The target is a magnesium transporter from Verrucomicrobiales, possibly just one domain of it: MPSLEAPSDKPYPFVYFITIKNNSNQKVKIFGRKWILTSKDGQKLVVEGEGVVGQFPEILAGEEFNYNSYHVISCDSQVGGAFFGETNNGIPIYTKIPSFELTIPKWA

The starting nanobody, numbered sequentially rather than by an antibody scheme: EVQLVESGGGLVQAGGSLGLSCSASGLIDEILAVGWYRQAPGKQREFVARIWTGGITNYADTVKGRFTISRDNAKNTVYLQMNSLKPEDTAVYYCSSLTIDDRPYWGQGTLVTVSS

Backbone model:
Amino acid sequence: MPSLEAPSDKPYPFVYFITIKNNSNQKVKIFGRKWILTSKDGQKLVVEGEGVVGQFPEILAGEEFNYNSYHVISCDSQVGGAFFGETNNGIPIYTKIPSFELTIPKWA
Amino acid sequence: EVQLVESGGGLVQAGGSLGLSCSASGLIDEILAVGWYRQAPGKQREFVARIWTGGITNYADTVKGRFTISRDNAKNTVYLQMNSLKPEDTAVYYCSSLTIDDRPYWGQGTLVTVSS
């Protein structure tokens, strides 16, 4: 995978593809996300903010929103987090991101 | 495990102002939102205000325009500024957190009394 602005400490961009599916019976609006990347040595990188790829998606019942983005890491990391928002009635919602590992290729 | 500690409650005259604080500790990286709820005697606990980790806020209709929720990330503290207070705002105010693991955490509550 090509590097995007890689400085000298072997940072590796991992591209990910996300589908946020609305399985409820109400329209939902996504306010933002929180990602927690925990490296093998226990250090945490928290990536959070408003919106998703510069947008606040409104996802109709039964529909989905797809996007891709990336994280830059310098060592193997366990990834988790959540997307959060509300229904059209103002009820808070979130959807947990299943935990997974990012492993830097050995050839890099 | 998140611990929440409220402070700032007290007695205030109608039309006055009061600020509440909620200090968070523990696994604060997992917090998605911090909110305020209140419970008046003989009533069920009701939502007051919430601030999401990205900064978006929500308010109950009964407090819009009078209350402002904010946070100080350096202190891991969420504030509720309450202006134009009315006797019906009298309640125990609770801080609560929404976390990634869907486990609610609550403070012990702080009493706000608004006299007429």

Every structure and outcome here is a prediction of how well the interface fits, untested by experiment.

## Step 1: positions 58 and 102

We begin with Asn58→Arg in the binder's CDR2 loop and Asp102→Ser in CDR3. The modelled interface improves, and this design becomes the incumbent, our best so far.

Asn58 offers target Glu86 a hydrogen bond; the longer, positive arginine forms a salt bridge. The binder's Arg50 and Trp52 now engage that glutamate too, while Ser102 holds target Tyr94 through a backbone hydrogen bond. Charge pairing plausibly helps, though we cannot separate the swaps.

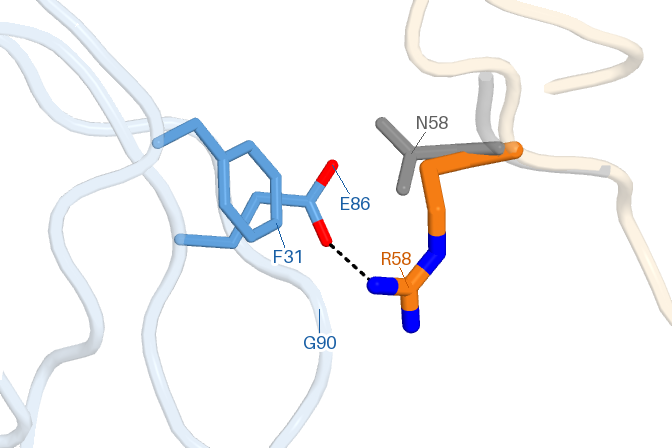
Asn58→Arg beside target Phe31, Glu86 and Gly90, with the old side chain gray, the new one orange and target residues blue. Only one of the repeated predictions is pictured each time, with dashes for its possible hydrogen bonds; the text goes by what most predictions agree on, which may be fewer bonds.

## Step 2: positions 31, 54 and 103

Next come Ile31→Leu in CDR1, Gly54→Val in CDR2 and Arg103→Lys in CDR3. Together they give a predicted gain, and all are carried forward.

Glycine, lacking a side chain, only grazes the target, whereas valine rests against target Gly49, Glu50 and Phe84. That added nonpolar surface is the likeliest explanation, since Leu31 keeps the same backbone hydrogen bond to target Lys34 and Lys103 makes no lasting contact.

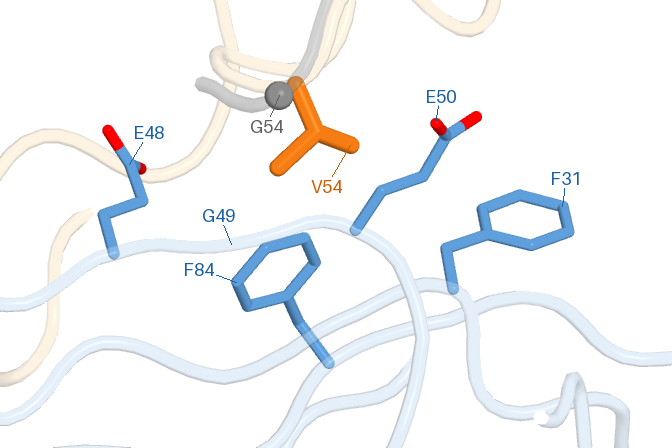
Gly54→Val with target Gly49, Glu50 and Phe84.

## Step 3: positions 28, 98 and 104

With Ile28→Val, Leu98→Phe and Pro104→Thr, the prediction is essentially unchanged, so the incumbent stays.

In CDR3, Phe98 keeps leucine's contact with target Pro92 and adds Tyr94. Val28 and Thr104 merely skim the target. An extra contact evidently does not guarantee a gain.

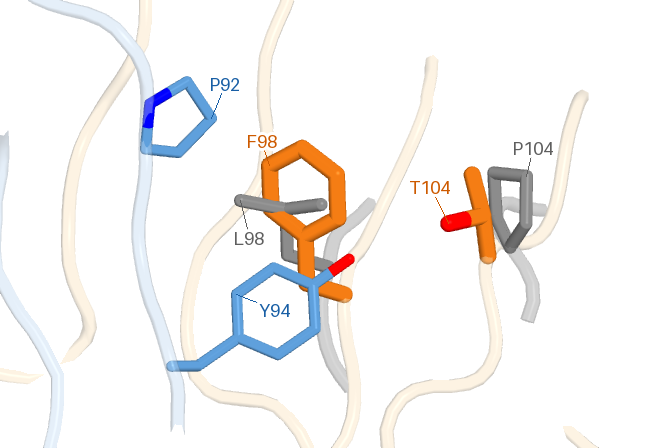
Leu98→Phe and Pro104→Thr near target Pro92 and Tyr94.

## Step 4: positions 54, 58 and 102

Val54→Gly, Arg58→Asn and Ser102→Asp restore three starting residues. The result is a large predicted loss, and we keep the incumbent.

Valine's packing all but vanishes, Asn58 returns to a hydrogen bond with target Glu86, and the binder's Arg50 loses its salt bridge there. Asp102 hydrogen-bonds to target Tyr94, apparently without making up for the weakened CDR2.

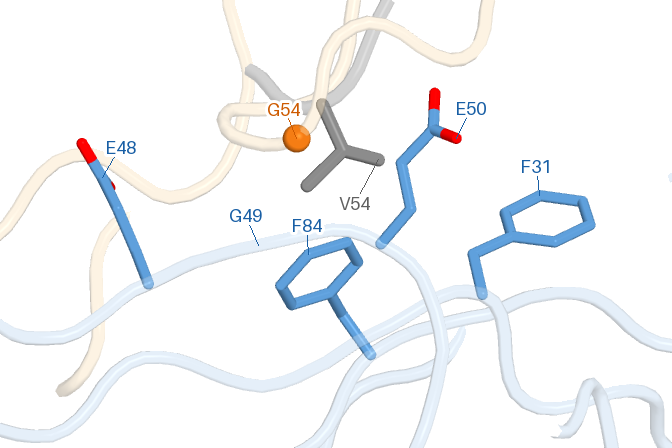
Val54→Gly beside target Gly49, Glu50 and Phe84.

## Step 5: positions 29, 30 and 50

Now take Asp29→Glu, Glu30→Trp and Arg50→Pro. The modelled interface deteriorates sharply, and the swaps are dropped.

In CDR1, Glu29 reaches target Lys44 for a salt bridge, and Trp30 lies against target Ile36. But proline gives up all of Arg50's contacts, with target Glu86, Gly90 and Pro92, and the binder's Trp52 also lets go of Glu86. Those losses probably dominate, and proline may strain the backbone as well.

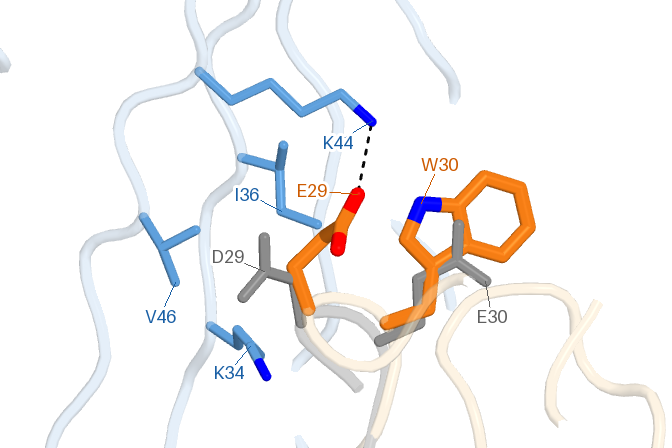
Asp29→Glu and Glu30→Trp among target Lys34, Ile36, Lys44 and Val46.

## Step 6: positions 32, 53 and 58

Leu32→Ile, Thr53→Leu and Arg58→Asn make the design much less likely to bind, by the model. The incumbent stands.

Isoleucine, branching closer to the backbone, misses leucine's contact with target Ala82. Leu53 has no hydroxyl to preserve threonine's hydrogen bond to target Glu48. Alongside Asn58, the binder's Arg50 again loses its salt bridge. Any of these could contribute.

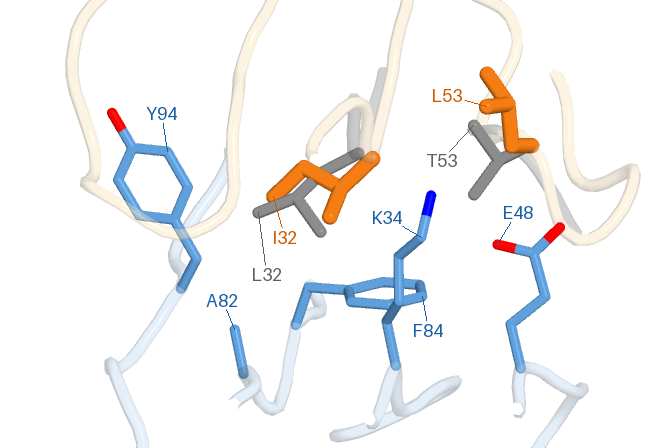
Leu32→Ile and Thr53→Leu with target Lys34, Glu48, Ala82 and Phe84.

## Step 7: positions 50, 56 and 98

Three lysines arrive through Arg50→Lys, Ile56→Lys and Leu98→Lys. We get a predicted loss and keep none.

Lys50 retains the charge but not the bonds to target Glu86 and the Gly90 backbone, suggesting that arginine's reach and broad, forked tip matter. Lys56 still touches target Phe31, and Lys98 shifts from target Pro92 to Tyr94. Both put a charge where the incumbent has a purely nonpolar side chain.

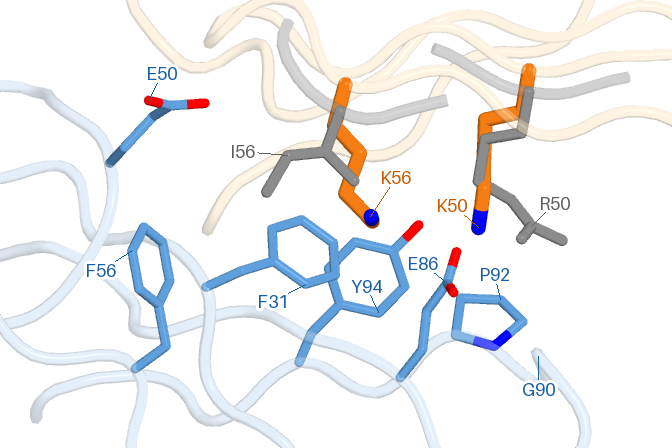
Arg50→Lys and Ile56→Lys near target Phe31, Glu86, Gly90 and Pro92.

## Step 8: positions 31, 56 and 100

After Leu31→Tyr, Ile56→Met and Ile100→Trp, the modelled interface holds level, and the incumbent remains.

Tyr31 preserves the backbone bond to target Lys34, which needs no particular side chain. Met56 adds target Phe56, and Trp100 spreads onto target Tyr94 and Lys96. Meanwhile the binder's Leu32 loses target Lys34 and Ala82, so the extra bulk may just redistribute the packing.

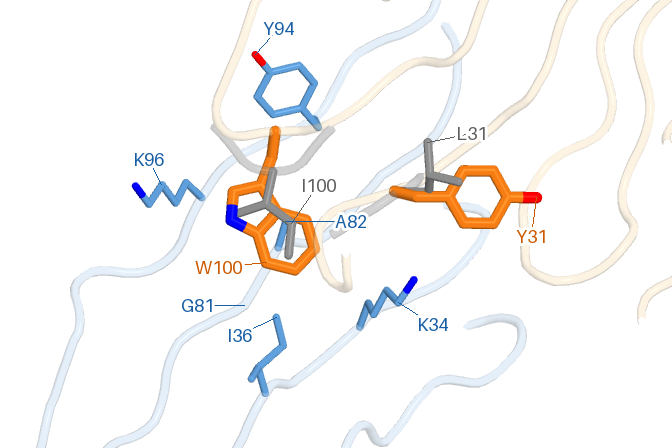
Ile100→Trp and Leu31→Tyr with target Lys34, Ile36, Ala82, Tyr94 and Lys96.

## Step 9: positions 53 and 58

The pair Thr53→Ser and Arg58→Phe brings a predicted loss and is set aside.

Serine keeps the hydrogen bond to target Glu48. Phenylalanine touches target Gly90 but leaves Glu86, to which it offers no charge, and the binder's Arg50 loses its bonds to both. The disturbance around Glu86 looks the likelier cause.

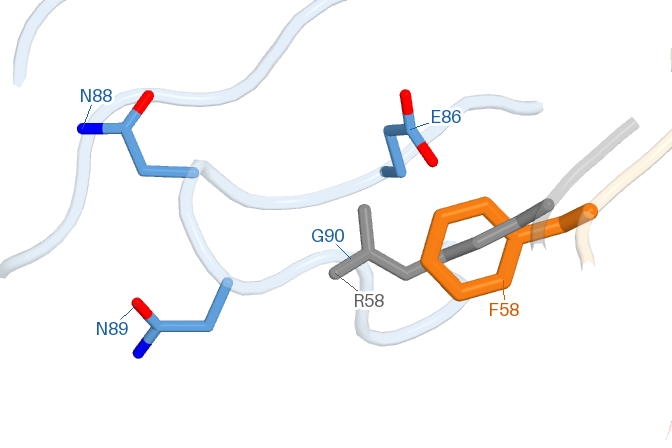
Arg58→Phe beside target Glu86 and Gly90.

## Step 10: positions 31, 50 and 56

Here we have Leu31→Phe, Arg50→Thr and Ile56→Leu. By the model, binding becomes far less likely, so nothing carries over.

Phe31 in the binder keeps the backbone bond, and Leu56 still meets the target's Phe31 while adding its Glu50. Threonine, however, seems too short to stand in for arginine: it makes no stable contact, and the binder's Trp52 loses target Gly85 and Glu86.

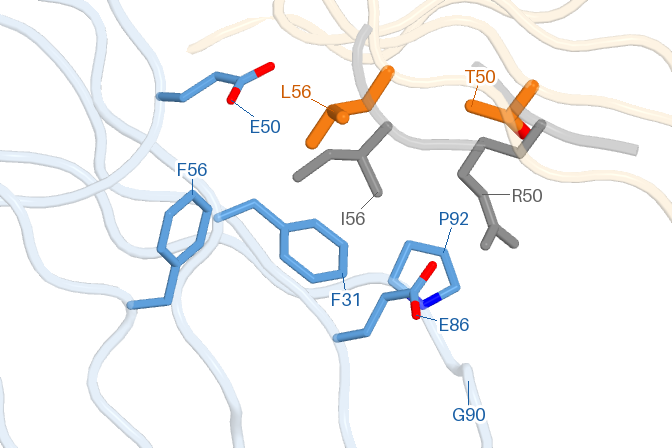
Ile56→Leu and Arg50→Thr near target Phe31, Glu50, Glu86 and Pro92.

## Step 11: positions 54 and 56

With Val54→Ser and Ile56→Leu, the modelled interface deteriorates, leaving the incumbent in place.

Leucine, like isoleucine, rests on target Phe31. The smaller, polar serine keeps target Glu50 and Phe84 but loses Gly49, and the binder's Leu32 slips off Phe84. Position 54 may need valine's nonpolar bulk, though leucine could share responsibility.

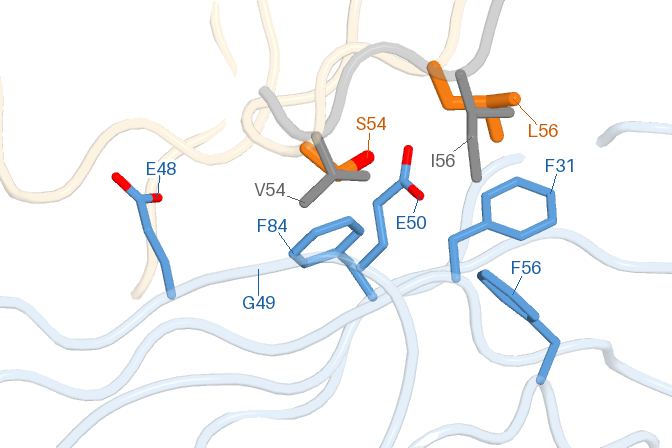
Val54→Ser and Ile56→Leu with target Phe31, Gly49, Glu50 and Phe84.

## Step 12: positions 33, 98 and 101

Ala33→Asp, Leu98→Phe and Asp101→Glu yield a predicted gain. This design takes over as the incumbent.

Two positions without stable contacts now join in. Asp33, in CDR1, hydrogen-bonds to target Tyr94, and Glu101, a methylene longer than aspartate, forms a salt bridge with target Lys96. Phe98 and the binder's Trp52 also settle against Tyr94, and its Thr53 gains a hydrogen bond to target Lys34. These additions seem to outweigh the binder's Arg50 losing its bonds to target Glu86 and Gly90.

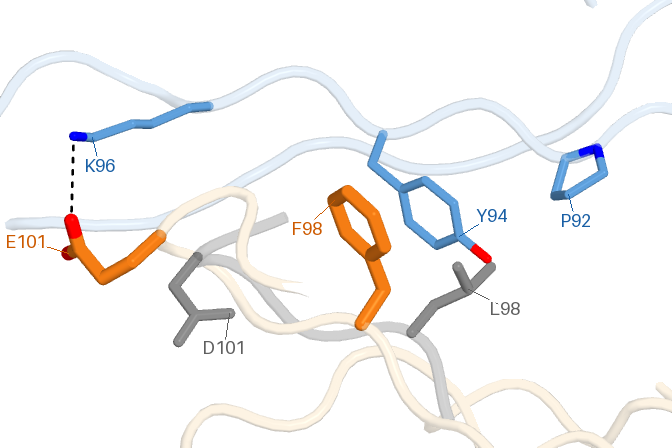
Leu98→Phe and Asp101→Glu near target Pro92, Tyr94 and Lys96.

## Step 13: positions 54, 98 and 100

From the new incumbent, Val54→Ala, Phe98→Lys and Ile100→Leu produce a large predicted loss and are discarded.

Alanine falls short of target Gly49, and Leu100 loses target Lys34. Lysine still touches target Tyr94, but with a charged chain in place of an aromatic ring, and the binder's Trp52 leaves that tyrosine. The packing appears to thin in several places at once.

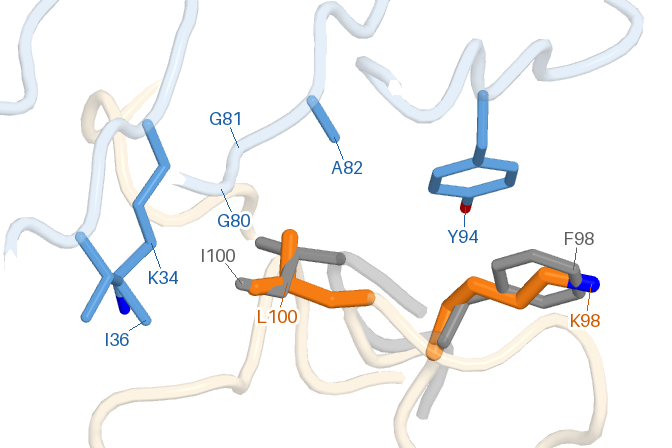
Ile100→Leu and Phe98→Lys with target Lys34, Ile36, Ala82 and Tyr94.

## Step 14: positions 33, 52 and 100

Consider Asp33→Trp, Trp52→Phe and Ile100→His. The modelled interface deteriorates badly, and the incumbent holds.

Trp33 lies along target Pro92, Ile93 and Tyr94 but gives up the hydrogen bond. The smaller Phe52 no longer reaches that tyrosine, and the more polar His100 loses target Lys34 and Ala82. Specific fit seems to count for more than adding rings.

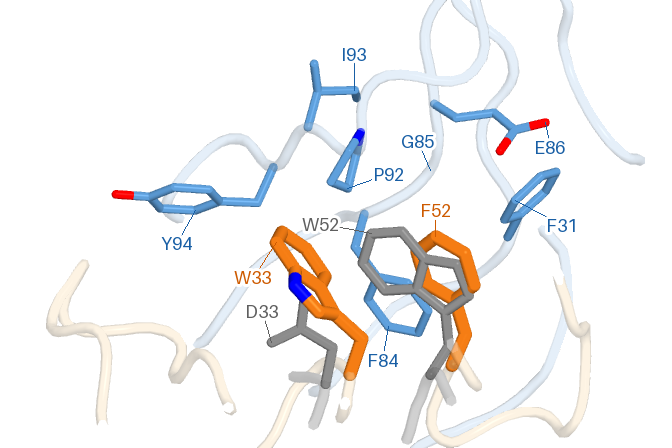
Trp52→Phe and Asp33→Trp among target Phe31, Phe84, Pro92, Ile93 and Tyr94.

## Step 15: positions 50, 52 and 58

Arg50→His, Trp52→Ser and Arg58→Lys, all in CDR2, leave the design far less likely to bind, by the model. We keep the incumbent.

The variant cannot be placed reliably, so we know only the old contacts. In the incumbent, Trp52 spans target Phe31, Phe84, Gly85, Pro92 and Tyr94, while the arginines meet Pro92 and Glu86. Serine could hardly cover that surface, although it does not change alone.

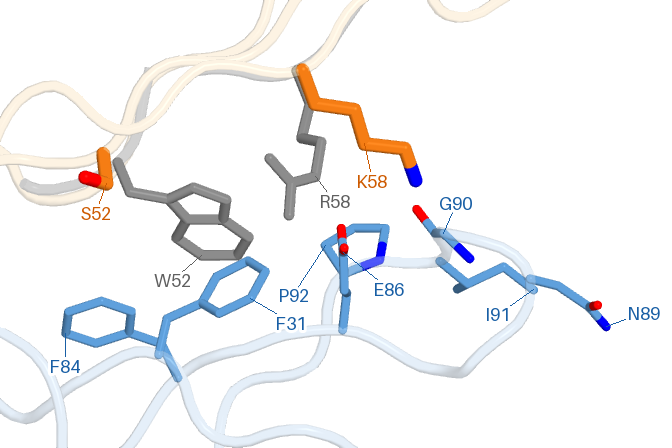
Trp52→Ser and Arg58→Lys, overlaid on the earlier design's pose, near target Phe31, Phe84, Glu86 and Pro92.

## Step 16: positions 32, 56 and 100

For Leu32→Trp, Ile56→Val and Ile100→Trp, the predicted loss is large, and the swaps go no further.

Again no trustworthy pose emerges. The incumbent's Leu32 and Ile100 both touch target Lys34 and Ala82, so two tryptophans may crowd each other. Trp100 is tolerated in step 8, which casts suspicion on Trp32 or the combination, without clearing the shorter Val56.

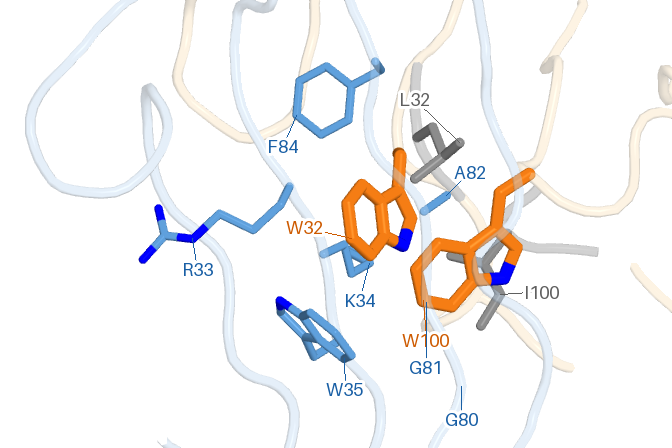
Ile100→Trp and Leu32→Trp, overlaid on the earlier design's pose, beside target Lys34, Gly81, Ala82 and Phe84.

## Step 17: positions 54, 58 and 98

We turn to Val54→Gly, Arg58→Asn and Phe98→Leu. The modelled interface deteriorates steeply, so the incumbent stays.

Glycine again surrenders the packing on target Gly49, Glu50 and Phe84, and Asn58 trades the salt bridge to target Glu86 for a hydrogen bond. Leu98 still meets target Tyr94, but the binder's Asp33 no longer nestles against it. The damage may be cumulative.

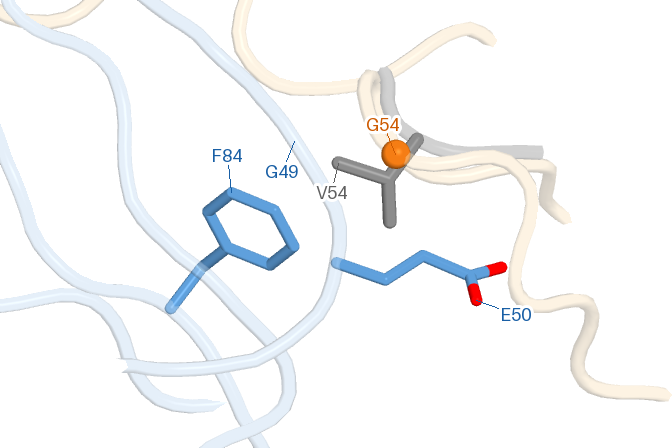
Val54→Gly with target Gly49, Glu50 and Phe84.

## Step 18: positions 58 and 102

Arg58→Asn with Ser102→Gln makes little predicted difference, and the incumbent is retained.

Asparagine only brushes target Phe31 and Glu86, so the salt bridge is gone. Glutamine, longer than serine, hydrogen-bonds to the backbone of target Tyr94 and leans on Lys96. Either it compensates, or Arg58 matters less here than the earlier steps suggest.

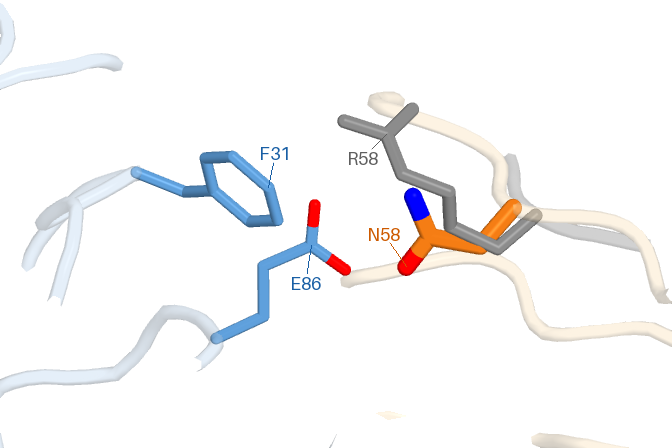
Arg58→Asn beside target Phe31 and Glu86.

## Step 19: positions 53, 54 and 102

Thr53→Val, Val54→Gly and Ser102→Asp give a predicted loss and are not adopted.

Valine resembles threonine in shape but lacks its hydroxyl, so the hydrogen bonds to target Lys34 and Glu48 disappear. Gly54 loses its packing, and Asp102 scarcely reaches target Tyr94. The CDR2 swaps probably account for most of the decline.

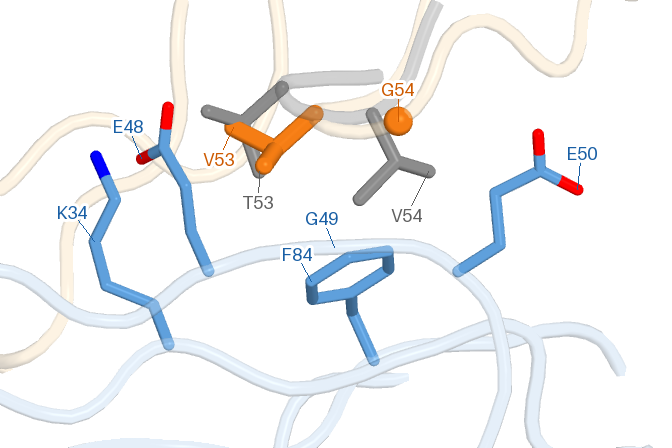
Thr53→Val and Val54→Gly among target Lys34, Glu48, Gly49, Glu50 and Phe84.

## What this target wants

The best design comes from step 12 and also carries the swaps of steps 1 and 2. Its interface is confidently modelled, with a large predicted gain over the start.

Its sequence is: EVQLVESGGGLVQAGGSLGLSCSASGLIDELLDVGWYRQAPGKQREFVARIWTVGITRYADTVKGRFTISRDNAKNTVYLQMNSLKPEDTAVYYCSSFTIESKPYWGQGTLVTVSS

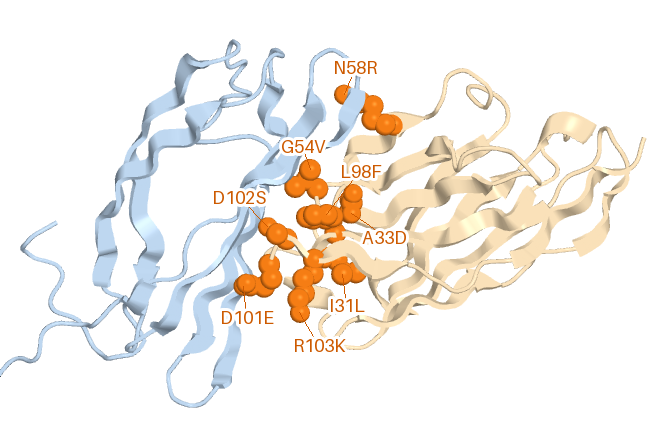
The final complex, with the target pale blue, the binder pale orange and side chains that differ from the start as orange spheres.

The predictions favor nonpolar cover for the target's strands. On the binder, that means a broad tryptophan at 52 across target Phe31, Phe84, Pro92 and Tyr94, leucine at 32 and isoleucine at 100 around target Ala82, valine at 54 against target Phe84, and a nonpolar residue such as phenylalanine at 98 on target Tyr94.

They also favor well-placed polar partners: the binder's Thr53 for target Lys34 and Glu48, Asp33 for target Tyr94, and Glu101 for target Lys96. Arginine is preferred at binder position 50, where every replacement comes with a predicted loss. Arg58 suits target Glu86, though it can be given up alongside Gln102. Binder positions 29 and 31 hold target Lys34 through backbone bonds, and 31 accepts varied side chains.

The predictions argue against shrinking binder residues 52 or 54, removing the hydroxyl at 53, placing lysine at 98, or putting tryptophan at both 32 and 100. Since every step combines swaps, these preferences remain inferences.